Fitting a minibinder to a CheX-like domain

A surface that mixes positive charges with greasy side chains poses an awkward problem: a binder must cover the nonpolar parts without leaving charged groups cut off from both water and a partner. The target here, a chemotaxis phosphatase CheX-like domain-containing protein from Pseudomonadota, has such a site, with arginines near histidine, leucine and tyrosine. Every structure and effect on binding described below is computed rather than measured.

Target sequence: MSDLNETEIKVFIDAVTNYFNQLTQETAQVRGAFLDDNSGTVPVYDYSGQISISGQFRGTITVSAPRAMIRHLLLALNESDQSDANLRDTVGELANTLAGNARKHFGGDMEISVPKTAAGAISNSGSRKRPYVIMVSWKTYSASLVVDIERLD

Starting minibinder, 87 residues: SLADMTQEEREALFKSQASKAVALASEIIDSLLKQGNRKLAELFYEDHLSQVSSQGAEFAKKGLDPETVKKIIEDFVKEVKKVLNGN

Predicted structure:
Amino acid sequence: MSDLNETEIKVFIDAVTNYFNQLTQETAQVRGAFLDDNSGTVPVYDYSGQISISGQFRGTITVSAPRAMIRHLLLALNESDQSDANLRDTVGELANTLAGNARKHFGGDMEISVPKTAAGAISNSGSRKRPYVIMVSWKTYSASLVVDIERLD
Amino acid sequence: SLADMTQEEREALFKSQASKAVALASEIIDSLLKQGNRKLAELFYEDHLSQVSSQGAEFAKKGLDPETVKKIIEDFVKEVKKVLNGN
Repeated sequence: MSDLNETEIKVFIDAVTNYFNQLTQETAQVRGAFLDDNSGTVPVYDYSGQISISGQFRGTITVSAPRAMIRHLLLALNESDQSDANLRDTVGELANTLAGNARKHFGGDMEISVPKTAAGAISNSGSRKRPYVIMVSWKTYSASLVVDIERLD
Repeated sequence: SLADMTQEEREALFKSQASKAVALASEIIDSLLKQGNRKLAELFYEDHLSQVSSQGAEFAKKGLDPETVKKIIEDFVKEVKKVLNGN
């Protein structure tokens, strides 16, 4: 098994920045990307969405975002359903879009699940110890994208 | 990092974050009120207050004086409430 390299992590960076640009014409920016060292510093916001990865890869992609960010995104999309349930589902749809873009790039060797969502953190029992953490901003909002994926050799 | 800052530096950073939140929330709220959408304007106020409060709790956890945190949040509320209530 091997970790994703920097070129492969860039696929996720490009996917998240492009997501906001395509939907809102206002690009998100990556404010930092690092390997988690188990210091407990990965931010968790109001809602999280997680996609499981299988096939020639294994792991998860997790997005966590504040309500303010997701509500503003829905406003920009002219979405009338402003319920907490729809905010939470929107984070799942974001995670799914990022995973779908990654699958498109890596090809049919990567399979993705339906999204799992939660208020706050999603449990990661048995997860790898060195996920990539990508800090994303859009307007003044911050979100985290955790890429916890390894290639099965 | 927050741990390496003086109290004055921590206060200035949180004030800066809160001031940006005031500007963004006030802009959104004003626009929504002009569209007649008070319900959504109130939701945006609550969301931004929640975010500023969470940021304040993190600053207090990292050593910023809790009374200072409270005052900065109260200033956020005062400024944004002018927009929400003052049309």

Binder helix 1 sets Leu24, Ile28 and Leu32 against the target's Tyr141, His72 and Leu75, respectively. Binder helix 2 presents Leu40, Leu43, Phe44, Asp47, His48 and Ser50, mostly to the target's helical stretch from Arg67 to Leu75. Each mutant is compared with the reference, meaning the best design so far, initially the starting sequence.

1. D47M in the binder likely gives a far poorer binder than the reference. Asp47, on helix 2, lies against target Ala68 and forms salt bridges with target Arg67 and Arg71. With methionine there, no reliable bound arrangement emerges, plausibly because a neutral side chain leaves the arginines without their countercharge. Asp47 stays.

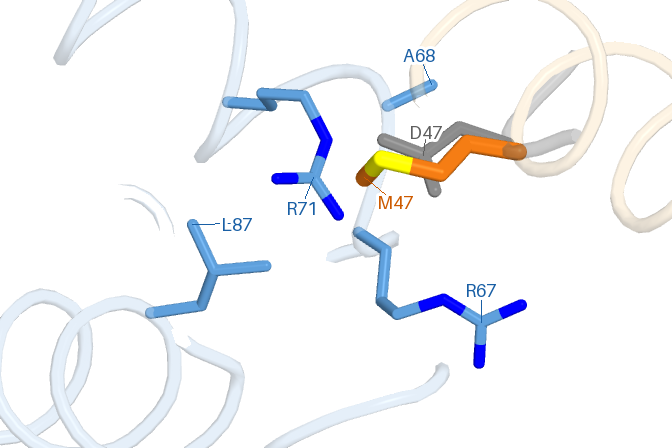
D47M laid onto the earlier design's pose near target Arg67, Ala68 and Arg71, with the old side chain gray, the new one orange and target residues blue. The close-ups each come from a single predicted structure, whose polar contacts are dashed; a bond that most other predictions lack is treated as absent in the text.

2. In terms of binding the target, F44M presumably makes the binder superior to the reference. Both side chains reach from helix 2 to target Arg71, His72 and Leu75, but new contacts appear on helix 1: binder Lys20, Leu24 and Ile28 meet target Thr140, Lys139 and Leu75, respectively. A flexible chain replacing a rigid ring may let the helices settle more snugly. This mutant becomes the reference.

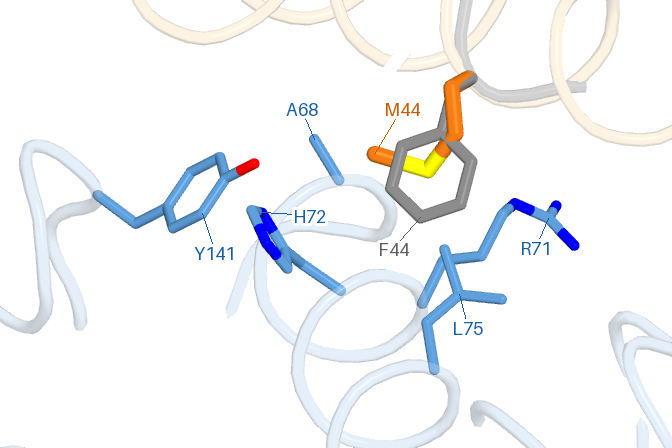
F44M with target Ala68, Arg71, His72, Leu75 and Tyr141.

3. Given S50Y, binding is expected to diminish. In the current reference, Ser50 on helix 2 has no lasting contact, whereas tyrosine reaches target Asp46 and Arg67. The ring may crowd these charged groups or displace their water, so added contact need not help. Serine is kept.

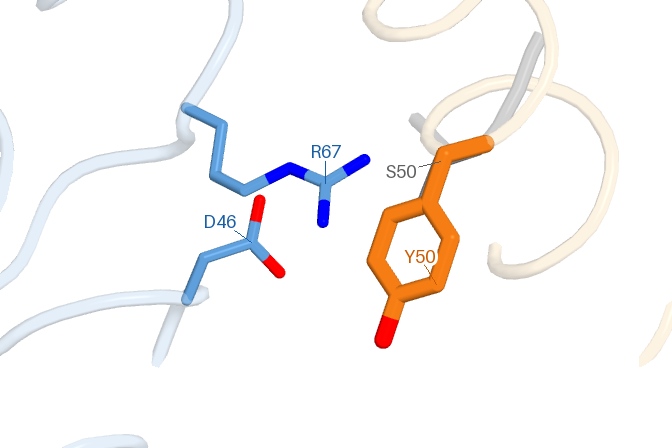
S50Y with target Asp46 and Arg67.

4. The I28T mutant looks, in prediction, like a better binder than the reference. Ile28 on helix 1 touches target His72 and Leu75, while threonine touches only His72. A smaller, more polar neighbor may suit the histidine, although the contacts alone do not explain the gain. The reference now carries F44M/I28T.

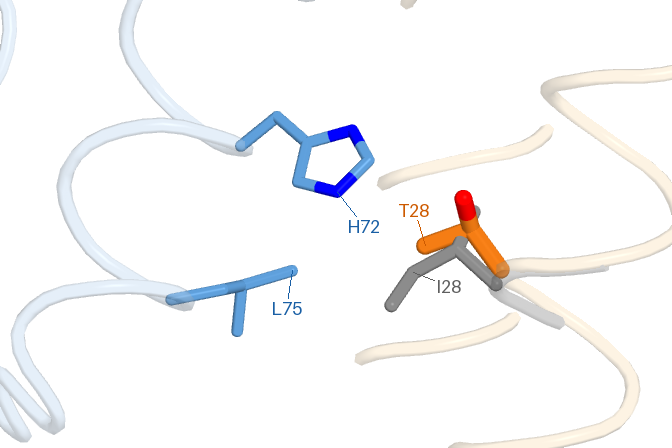
I28T with target His72 and Leu75.

5. For binding to the target, K20A is predicted to be roughly neutral. Lysine and alanine both rest against target Thr140 from helix 1, suggesting that the long chain and its charge add little. The reference keeps Lys20.

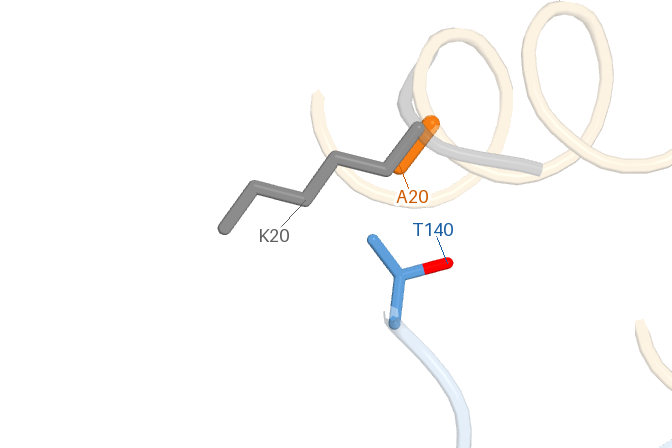
K20A with target Thr140.

6. Computationally, the binder carrying M44F binds much less favorably than the reference. The restored phenylalanine meets target Arg71, His72 and Leu75, as methionine does, but binder Leu40 loses hold of target Leu75. With Thr28 now present, the ring again seems to fit less well, perhaps by disturbing nearby packing. Met44 stays.

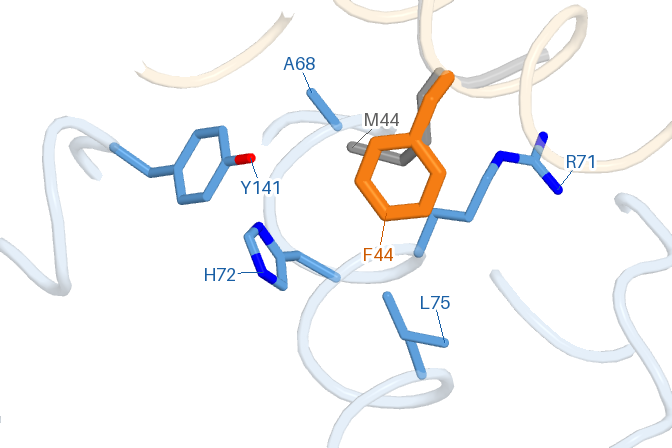
M44F with target Ala68, Arg71, His72, Leu75 and Tyr141.

7. Q51M likely yields a better binder than the reference. Gln51 on helix 2 leans on target Pro66, and methionine keeps that contact while reaching target Tyr141. Its nonpolar thioether probably suits these rings better than a polar amide, which is costly to remove from water. The reference becomes F44M/I28T/Q51M.

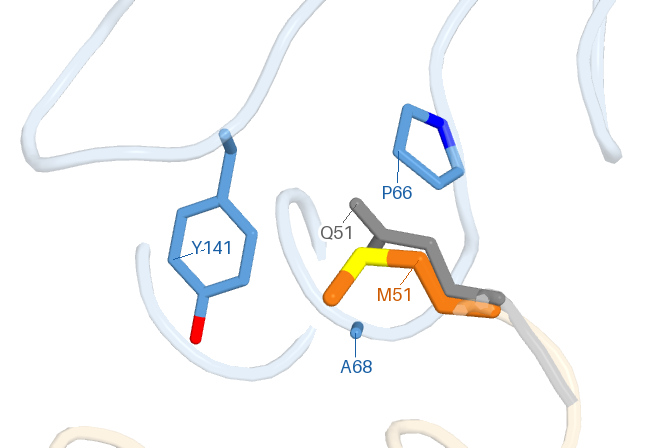
Q51M with target Pro66, Ala68 and Tyr141.

8. In terms of modelled binding, H48W leaves the binder on par with the reference. His48 on helix 2 touches target Ala68 and Tyr141, hydrogen bonding to the latter. Tryptophan preserves the Tyr141 interactions but gives up Ala68. Binder Leu24 gains target His72 and Thr140, while binder Leu40 loses target Leu75. These shifts may cancel out, and His48 is retained.

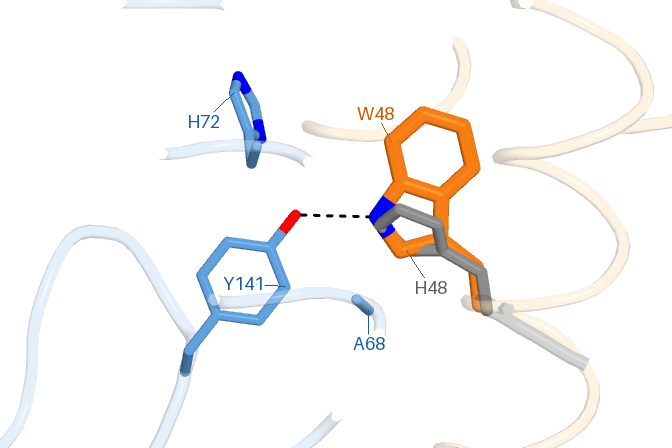
H48W with target Ala68, His72 and Tyr141.

9. Given M44W, binding is expected to be greatly diminished. Met44 now contacts target Arg71 and Leu75, and tryptophan adds His72, which binder Leu24 also reaches. However, binder Leu24, Thr28 and Leu32 part from target Lys139, His72 and Leu75, respectively. The bulky indole appears to wedge helix 1 out of position, and the reference stands.

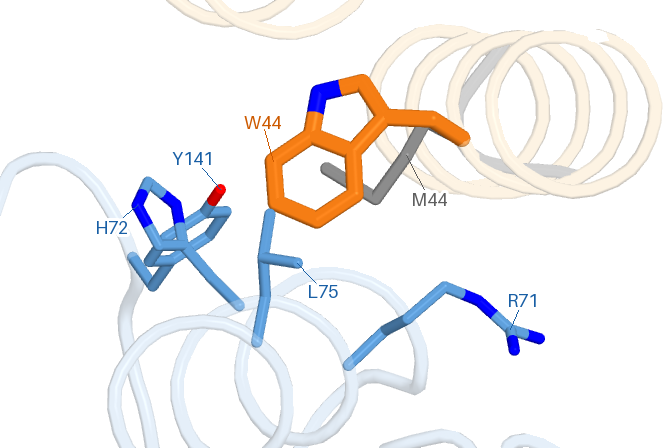
M44W with target Arg71, His72, Leu75 and Tyr141.

10. The H48A mutant looks, as modelled, like neither a better nor a worse binder than the reference. Alanine only grazes target Ala68 and loses Tyr141, hydrogen bond included. Binder Leu24 picks up target His72, and binder Met44 trades target Leu75 for Ala68. Either the hydrogen bond is worth little or repacking compensates. The substitution is not carried forward.

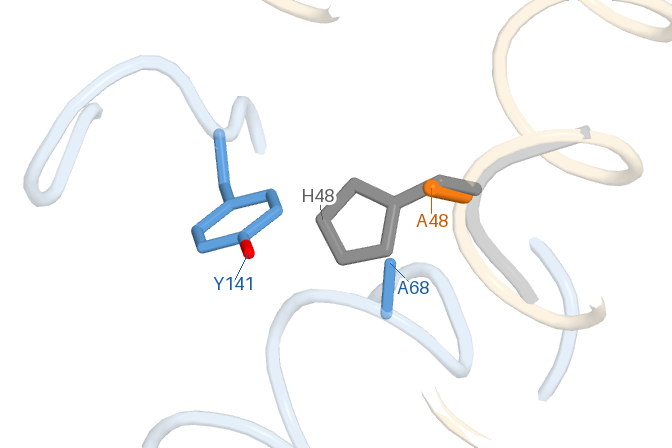
H48A with target Ala68 and Tyr141.

11. For binding to the target, D47L is predicted to be severely detrimental. Leucine branches much as aspartate does but cannot form its salt bridges to target Arg67 and Arg71, and the mutant cannot be placed on the target with confidence. Shape alone seems insufficient, and Asp47 remains.

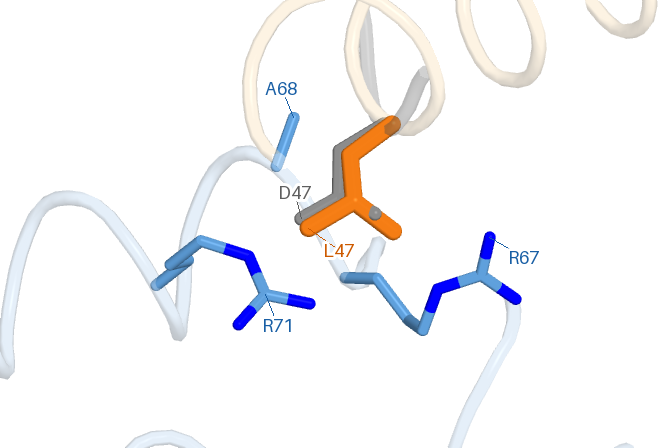
D47L laid onto the earlier design's pose, with target Arg67, Ala68 and Arg71.

12. Computationally, the binder carrying L24H binds less favorably than the reference. Leu24 on helix 1 lies against target Lys139 and Tyr141. Histidine keeps both and hydrogen bonds to target Thr140 and Tyr141. Yet binder Lys20 loses target Thr140, and binder Leu40 and Met44 leave target Leu75, with Leu40 gaining target Arg71. The new bonds probably fail to repay the lost packing and the burial of a polar ring. Leu24 stays.

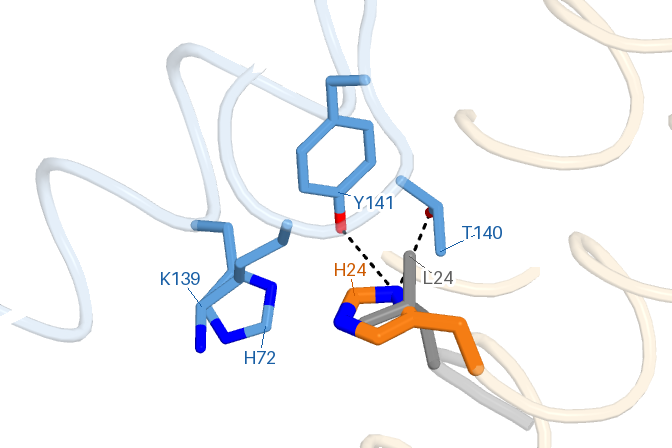
L24H with target His72, Lys139, Thr140 and Tyr141.

13. E46K likely leaves the binder on par with the reference. Neither glutamate nor lysine at this helix 2 position engages the target steadily, which may explain why a charge reversal is tolerated right beside binder Asp47. The reference is unchanged.

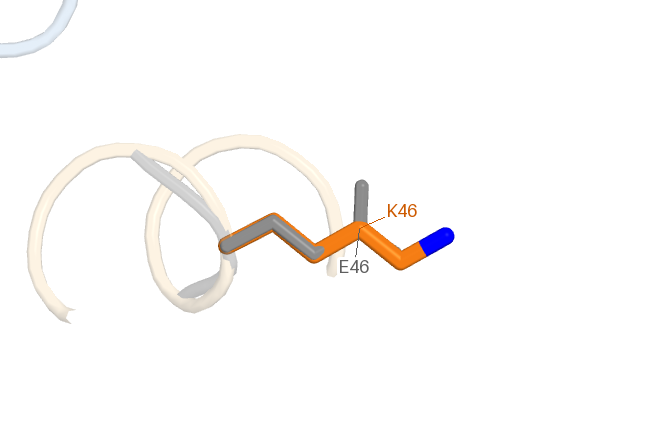
E46K, with no target residue close enough to be drawn.

14. In terms of binding the target, D47Y presumably makes the binder far inferior to the reference. Tyrosine can stack against arginine, but it lacks the charge with which Asp47 pairs with target Arg67 and Arg71, and it needs more room. No convincing complex is predicted, and aspartate is kept.

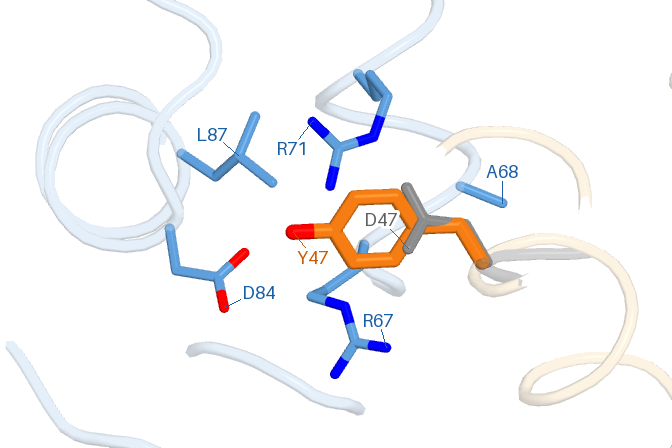
D47Y laid onto the earlier design's pose, with target Arg67, Ala68, Arg71, Asp84 and Leu87.

15. Given D4K, binding is expected to be essentially unaltered. Position 4 lies in a loop near the binder's amino terminus and makes no persistent target contact with either side chain, so its charge seems unimportant here. Asp4 is retained.

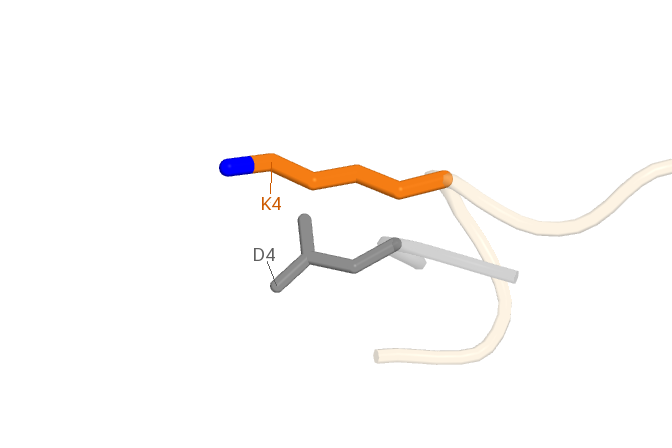
D4K, with no target residue near enough to show.

16. The D47E mutant looks, in prediction, like a much worse binder than the reference. Glutamate keeps the negative charge and adds just one methylene, yet the salt-bridged arrangement with target Arg67 and Arg71 gives way to an uncertain placement. Together with the methionine, leucine and tyrosine mutants, this suggests that the site needs both aspartate's charge and its short reach. Asp47 stays.

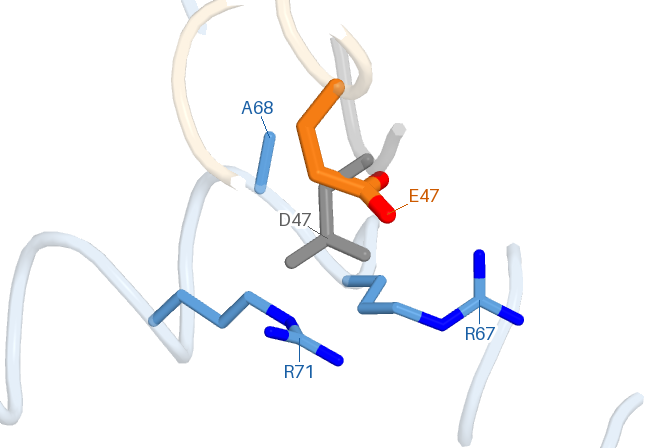
D47E with target Arg67, Ala68 and Arg71.

The best design overall carries I28T/F44M/Q51M and is predicted to bind far better than the start, with a confidently modelled interface.

Final sequence: SLADMTQEEREALFKSQASKAVALASETIDSLLKQGNRKLAELMYEDHLSMVSSQGAEFAKKGLDPETVKKIIEDFVKEVKKVLNGN

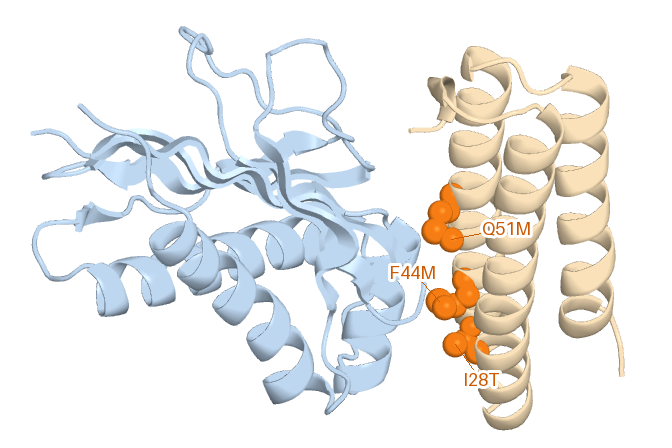
The whole final complex, with the target pale blue, the binder pale orange and the side chains of I28T/F44M/Q51M as orange spheres.

Against this target, the predictions favor a precisely placed charge surrounded by adaptable packing. Binder position 47 calls for aspartate facing target Arg67 and Arg71, and even glutamate is a poor replacement. Position 44 favors flexible methionine against target Arg71 and Leu75, and position 51 favors methionine over glutamine beside target Pro66 and Tyr141. On helix 1, threonine is preferred to isoleucine at 28, next to target His72, and leucine to histidine at 24, next to target Lys139 and Tyr141. Binder Leu32, Leu40 and Leu43 complete the modelled packing, though no mutant tests them, while positions 4, 20, 46 and 48 tolerate the substitutions tried. The predictions argue against replacing Asp47, placing aromatic rings at 44 or tyrosine at 50, and adding hydrogen bonds at the expense of neighboring packing.